Researcher: The target is a DUF3168 domain-containing protein from Shimia thalassica.

Target sequence: MADGYQDALWLAARDALLADDALAELVGARTYDTPPQSVVFPYVRLGRMEFESDDTDGTLGAIVDFAIVVHTEPPQHGPDNSRIQHAIYKVLHRADERWHPDGYEMTSLEFLTSSTTRDGDRGRRVGRMAFQAKLQPNET

Starting minibinder: RPPSFEELPERQQRRFRALAERVAGDPELGGITEEDLVRMDPKKLLLIEAALDDDDLDAAEEILRQ

Modeller: All structures and changes in binding here are computed, not measured.

Researcher: Binder R15, in helix 1, lies against target E50 and forms a salt bridge with D65. Does R15K enhance predicted binding?

Modeller: No, predicted binding is essentially unaltered. Lysine pairs with both target acids, so either positive side chain seems to serve. The starting design remains the running best.

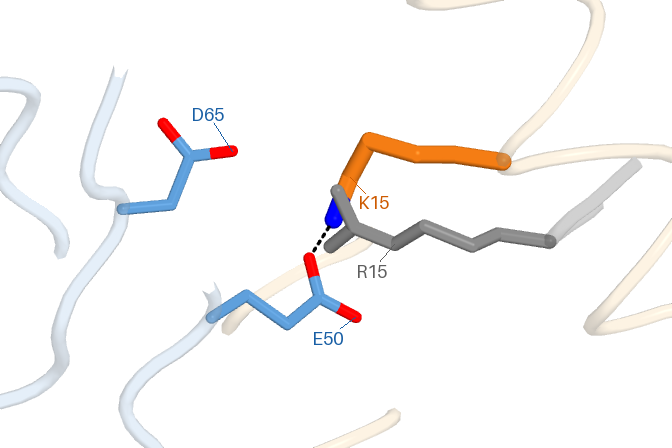
R15K beside target E50 and D65, with the old side chain gray, the new one orange and target residues blue. Only one of the repeated predictions is pictured each time, with dashes for its possible hydrogen bonds; some don't hold up in repeat predictions, and the text doesn't count them.

Researcher: Binder R11, also in helix 1, rests on target E52. If R11K went in, would the complex be more or less stable?

Modeller: About equally stable in the prediction, so R11 stays. Lysine adds a salt bridge to target E52, but binder R15 loses its bridge to target D65 and binder L46 loses some packing, which may cancel the gain.

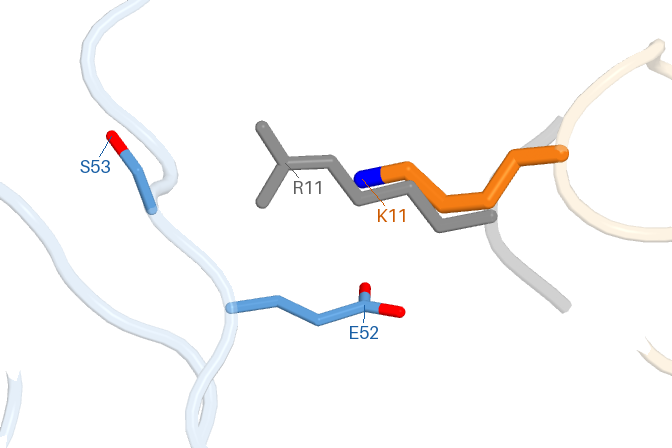
R11K with target E52 and S53.

Researcher: Binder P9, in a loop, grazes target E52, while D53 in binder helix 3 forms a salt bridge with target R48. Does P9L/D53P raise, lower or preserve binding?

Modeller: It lowers predicted binding sharply and is dropped. The mutant has no reliable placement on the target. Proline at 53 removes the charge and probably distorts the helix, though the two mutations' effects cannot be separated.

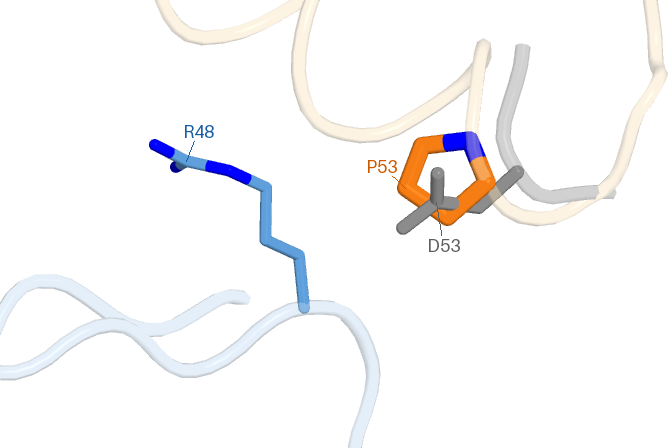
D53P with target R48.

Researcher: Binder I63, in helix 4, touches target S115. With I63F, would the binder hold on more firmly?

Modeller: No, less firmly, as modelled, so I63 stays. The ring reaches target S115, T117 and R128, but binder E62 no longer rests on T117. The extra bulk may disturb how helix 4 lies against the strand.

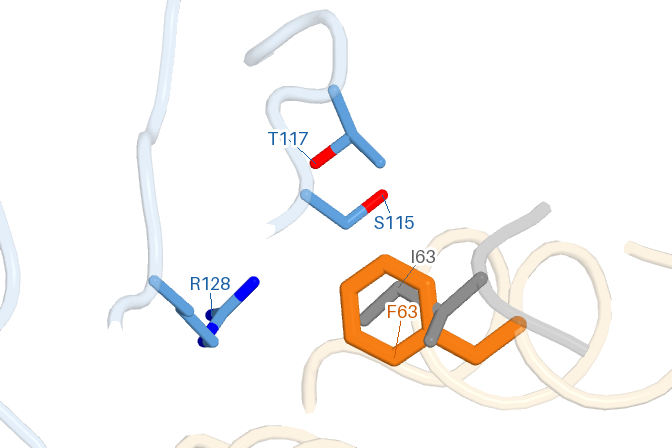
I63F with target S115, T117 and R128.

Researcher: In binder helix 3, A50 skims target R48, A67 and R128, and binder D54 forms salt bridges with target R45 and R128. Does A50Y/D54Y enhance binding?

Modeller: No, it reduces predicted binding, and neither mutation is kept. Y50 covers target R48, F66, A67 and A130 and hydrogen-bonds to the F66 backbone, while Y54 hydrogen-bonds to target R45. However, the salt bridges vanish and binder L46 loses much of its packing. Either loss could outweigh the new contacts.

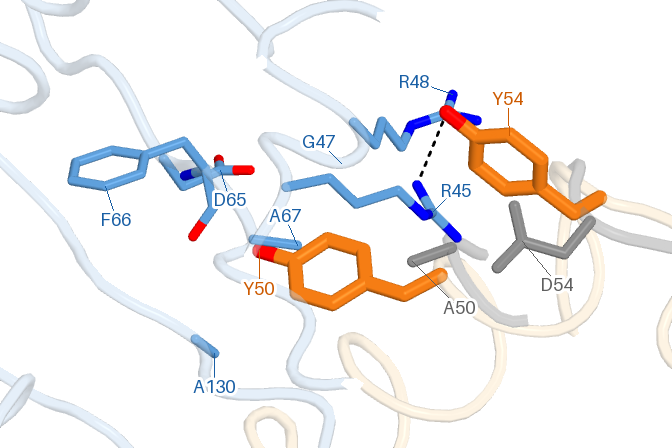
A50Y/D54Y with target R45, R48, F66, A67 and A130.

Researcher: Binder loop residue D56 pairs with target R128 but sits near the like charge of target D119. Would D56E make the complex more or less stable?

Modeller: About equally stable, by prediction, and D56 stays. Glutamate remains near target D119 and loses the salt bridge, suggesting that this bridge contributes little.

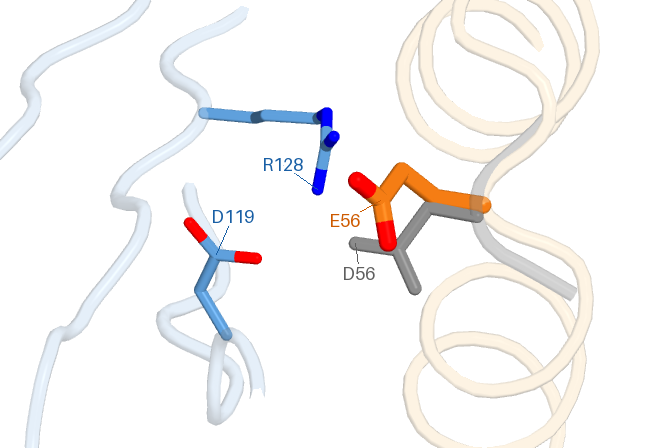
D56E with target D119 and R128.

Researcher: Q66, at the binder's C-terminus, hydrogen-bonds to target S115 and the T116 backbone. Does Q66T raise, lower or preserve binding?

Modeller: It preserves predicted binding and is not adopted. The shorter threonine makes no lasting contact with the target, so those hydrogen bonds are probably dispensable, as is common at a chain end.

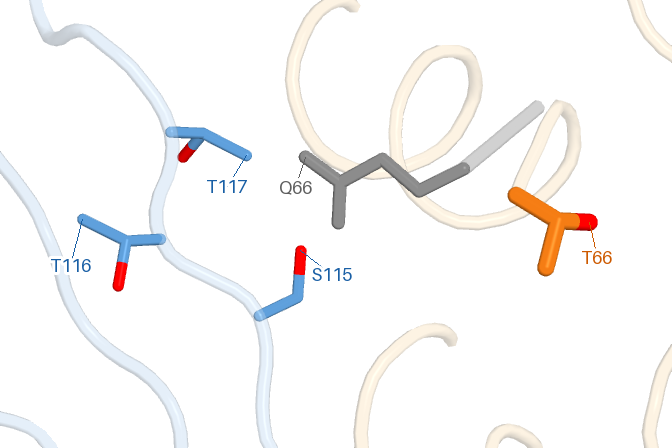
Q66T with target S115, T116 and T117.

Researcher: In helix 3, binder K43 lies on target L112 and T113, and binder A51 on target R128. Would K43V/A51Y give a firmer hold?

Modeller: No, the predicted hold is far weaker, with no dependable bound structure, so both are discarded. Tyrosine may be too large for the space beside target R128, and valine suits helices poorly, but this pair cannot show which matters.

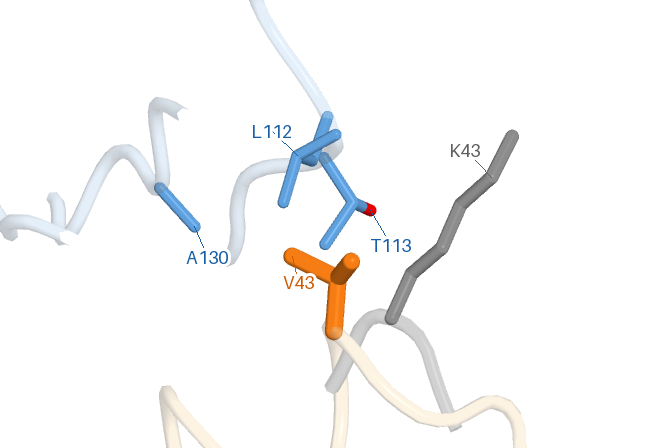
K43V laid onto the earlier design's pose, with target L112, T113 and A130.

Researcher: Back at binder D56, near target D119 and R128, does D56Y enhance binding?

Modeller: No, computed binding is about the same, and the starting design is still the running best. Tyrosine gives up both the salt bridge and the repulsion, and leans on target V126 and R128 instead. That appears to be an even trade.

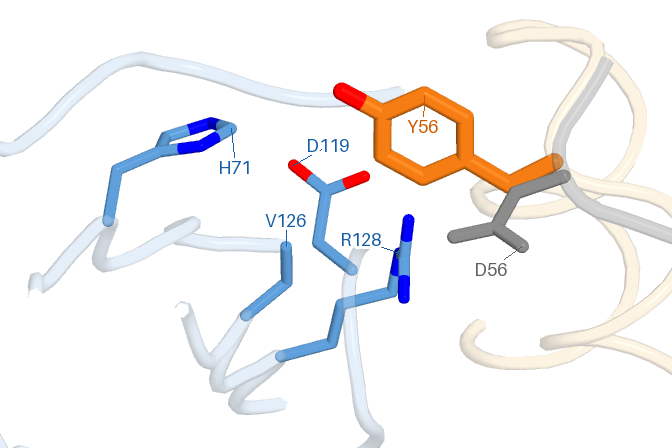
D56Y with target D119, V126 and R128.

Researcher: In helix 3, binder L45 has no persistent target contact, while binder E49 forms a salt bridge with target R48, close to target E50. With L45K/E49S, would the complex be more or less stable?

Modeller: More stable in the prediction, and this mutant becomes the running best. S49 still touches target R48, and K45 makes no regular contact. Binder I63 gains target T117, while binder R11 and R15 lose their contacts with target E52, E50 and D65. Relieving repulsion from E50 may be worth more than the lost salt bridges, though K45 could also help indirectly, and neither mutation is tested alone.

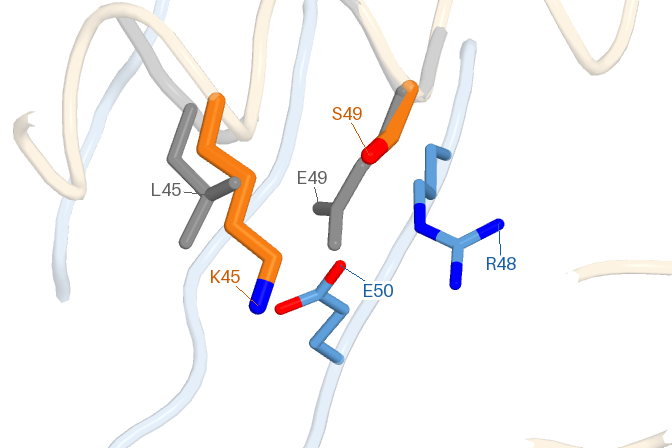
L45K/E49S with target R48 and E50.

Researcher: In that design, binder K43 touches target L112 and T113, and E62 in binder helix 4 touches target T117 and hydrogen-bonds to the R118 backbone. Does K43L/E62L raise, lower or preserve binding?

Modeller: It lowers predicted binding greatly and is dropped. L43 keeps only target L112, and L62 hardly reaches target T117. Binder L47 also loses target T113 and S115, and binder I63 loses T117. The binder seems to loosen along this strand, perhaps because a leucine side chain cannot supply the hydrogen bond, though either mutation may contribute.

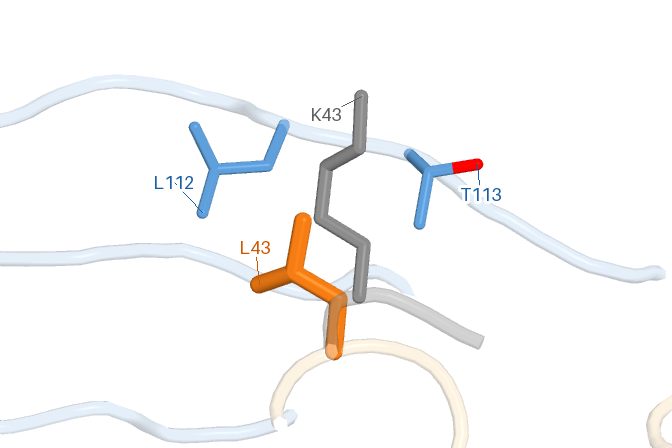
K43L with target L112 and T113.

Researcher: Binder A51 sits against target R128. With A51D, would the binder hold on more firmly?

Modeller: No, far less firmly by prediction, with no trustworthy bound arrangement, so A51 stays. An acid beside arginine looks attractive, but there may be too little room to pair the charges, and burying aspartate is costly. A tight space would also fit the result for K43V/A51Y.

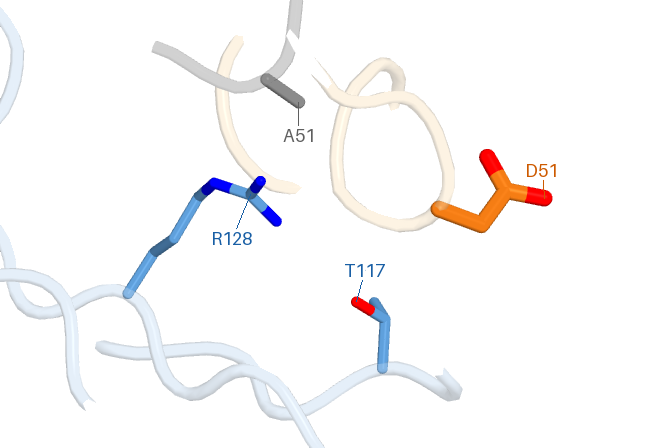
A51D laid onto the earlier design's pose, with target T117 and R128.

Researcher: Consider binder K43 on its own, over target L112 and T113. Does K43F enhance binding?

Modeller: No, modelled binding is about unchanged, and K43 stays. Phenylalanine touches only target L112, as leucine does. Losing target T113 here therefore seems tolerable, which points toward E62L in the earlier pair without proving it responsible.

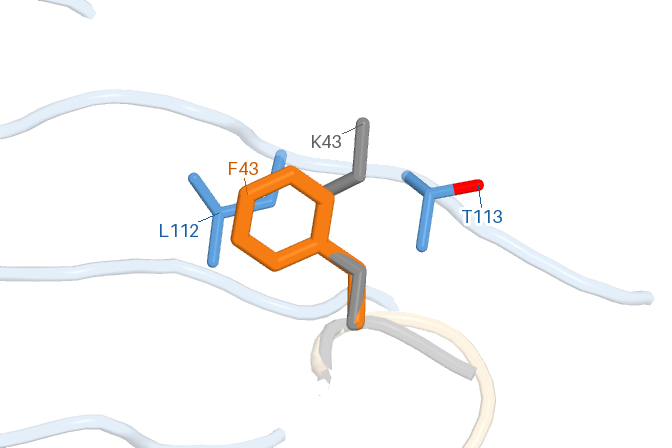
K43F with target L112 and T113.

Researcher: Binder D54 bridges target R45 and R128. If D54V went in, would the complex be more or less stable?

Modeller: Much less stable, as computed, so D54 is retained. Valine cannot pair with either arginine and finds no stable contact of its own. This single mutation suggests that the acid is an anchor of the interface.

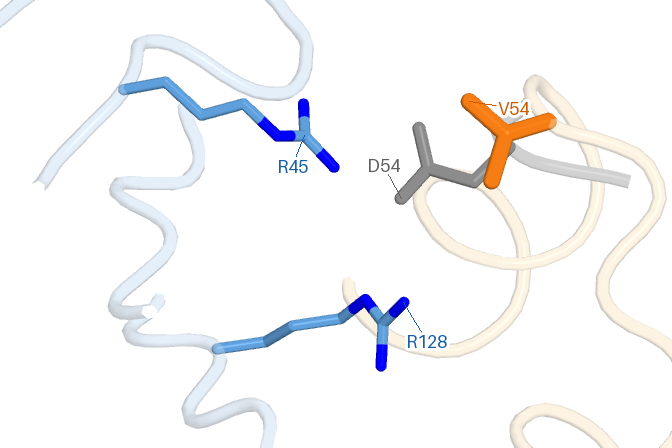
D54V with target R45 and R128.

Researcher: Binder L47, in helix 3, nestles among target T113, S114, S115, R128, M129 and A130. Binder A59, in helix 4, meets target T117. Does L47D/A59N raise, lower or preserve binding?

Modeller: It lowers predicted binding severely, leaves no credible docked structure and is set aside. Burying a charge where leucine fits against the sheet is the likely cause, although the larger asparagine at 59 could also interfere.

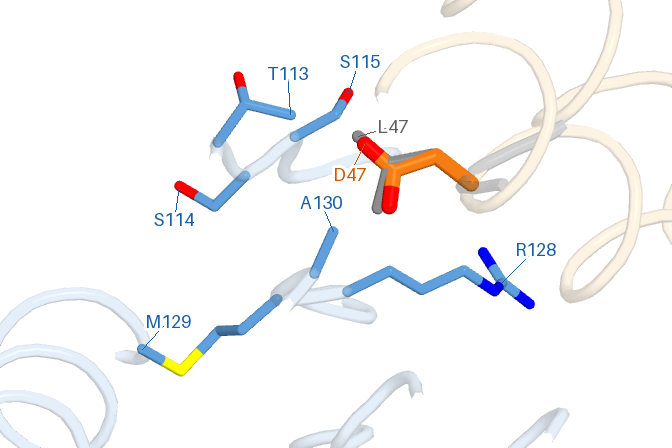
L47D laid onto the earlier design's pose, with target T113 to S115 and R128 to A130.

Researcher: Binder Q12, in helix 1, just brushes target R48, and binder K43 lies on target L112 and T113. Would Q12M/K43E give a firmer hold?

Modeller: No, the expected hold is about as firm as before, and neither is kept. M12 settles against target R48 as binder S49 loses that contact. E43 still touches target L112 and T113, so the charge at 43 seems unimportant.

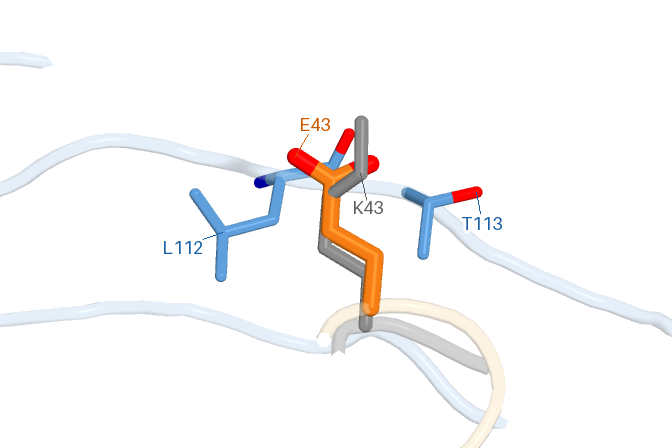
K43E with target L112 and T113.

Researcher: Binder D54 pairs with target R45 and R128, and binder I63 rests on target S115 and T117. Does D54Q/I63L enhance binding?

Modeller: No, it greatly reduces predicted binding and is dropped. The binder cannot be placed with any certainty. Glutamine is polar but uncharged, so the result fits a need for the acid at 54, as do the valine and tyrosine mutants. I63L may add to the loss.

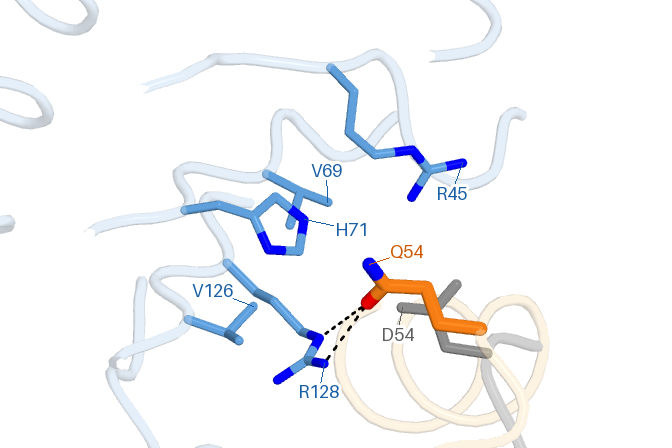
D54Q with target R45, V69, H71, V126 and R128.

Researcher: Binder L46, in helix 3, lies across target R48, E50, D65, F66 and A130. With L46F, would the complex be more or less stable?

Modeller: More stable, according to the prediction, and this mutant becomes the running best. Phenylalanine keeps those contacts and adds target A67. Its broad, flat ring probably fills the space above the small target alanines more completely.

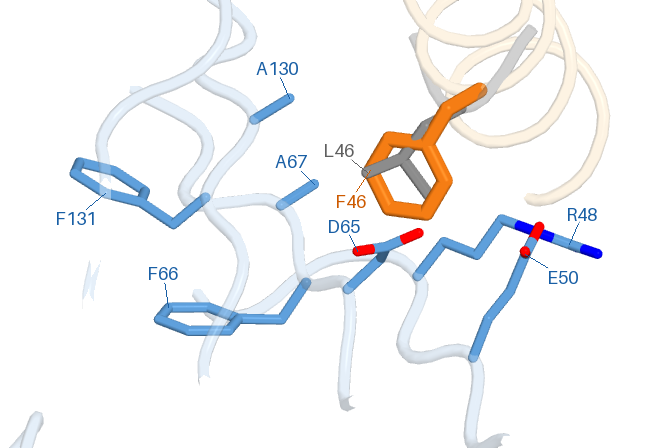
L46F with target R48, E50, D65, F66, A67 and A130.

Researcher: Binder A18 in helix 1 and V38 in helix 2 make no sustained contact with the target. Does A18R/V38A raise, lower or preserve binding?

Modeller: It preserves predicted binding and is not carried forward. Neither new side chain engages the target, which probably explains the lack of effect.

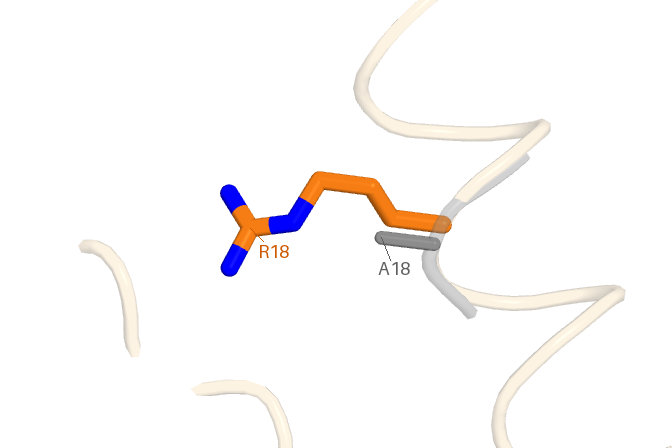
A18R, with no target residue close enough to be drawn.

Researcher: Which design is best overall?

Modeller: The one carrying L45K/L46F/E49S. It is predicted to bind far better than the starting design, and its interface is modelled with confidence.

Final sequence: RPPSFEELPERQQRRFRALAERVAGDPELGGITEEDLVRMDPKKKFLISAALDDDDLDAAEEILRQ

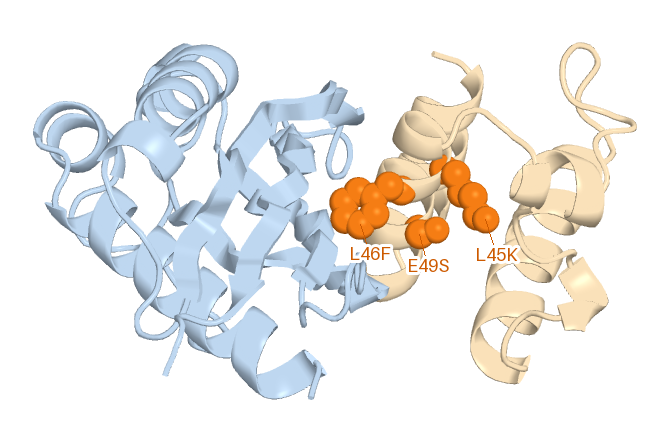
The whole final complex, with the target pale blue, the binder pale orange and the side chains of L45K/L46F/E49S as orange spheres.

Researcher: What does this target want from a binder?

Modeller: The predictions favor a helix laid across the target's strands, with hydrophobic side chains against the sheet and acids reaching its arginines. Binder helix 3 carries most of this interface. Phenylalanine is preferred to leucine at 46, and aspartate at 54 pairs with target R45 and R128. Position 51 appears to need something as small as alanine. Leucine at 47 and aspartate at 53 also look worth keeping, though that evidence comes from double mutants. Serine at 49, in place of an acid near target E50, is favored together with lysine at 45.

Binder helix 4 lends support along target S115 to R118, where the predictions favor isoleucine over phenylalanine at 63 and probably glutamate at 62. Binder positions 11, 15, 43, 56 and 66 each accept a substitution with little predicted change.

The changes to avoid in the binder are removing the charge at 54, adding bulk or charge at 51 and, less certainly, burying an acid at 47 or putting proline in helix 3. New contacts are not enough in themselves: the aromatic ring that improves predicted binding does so while leaving its neighbors' contacts intact.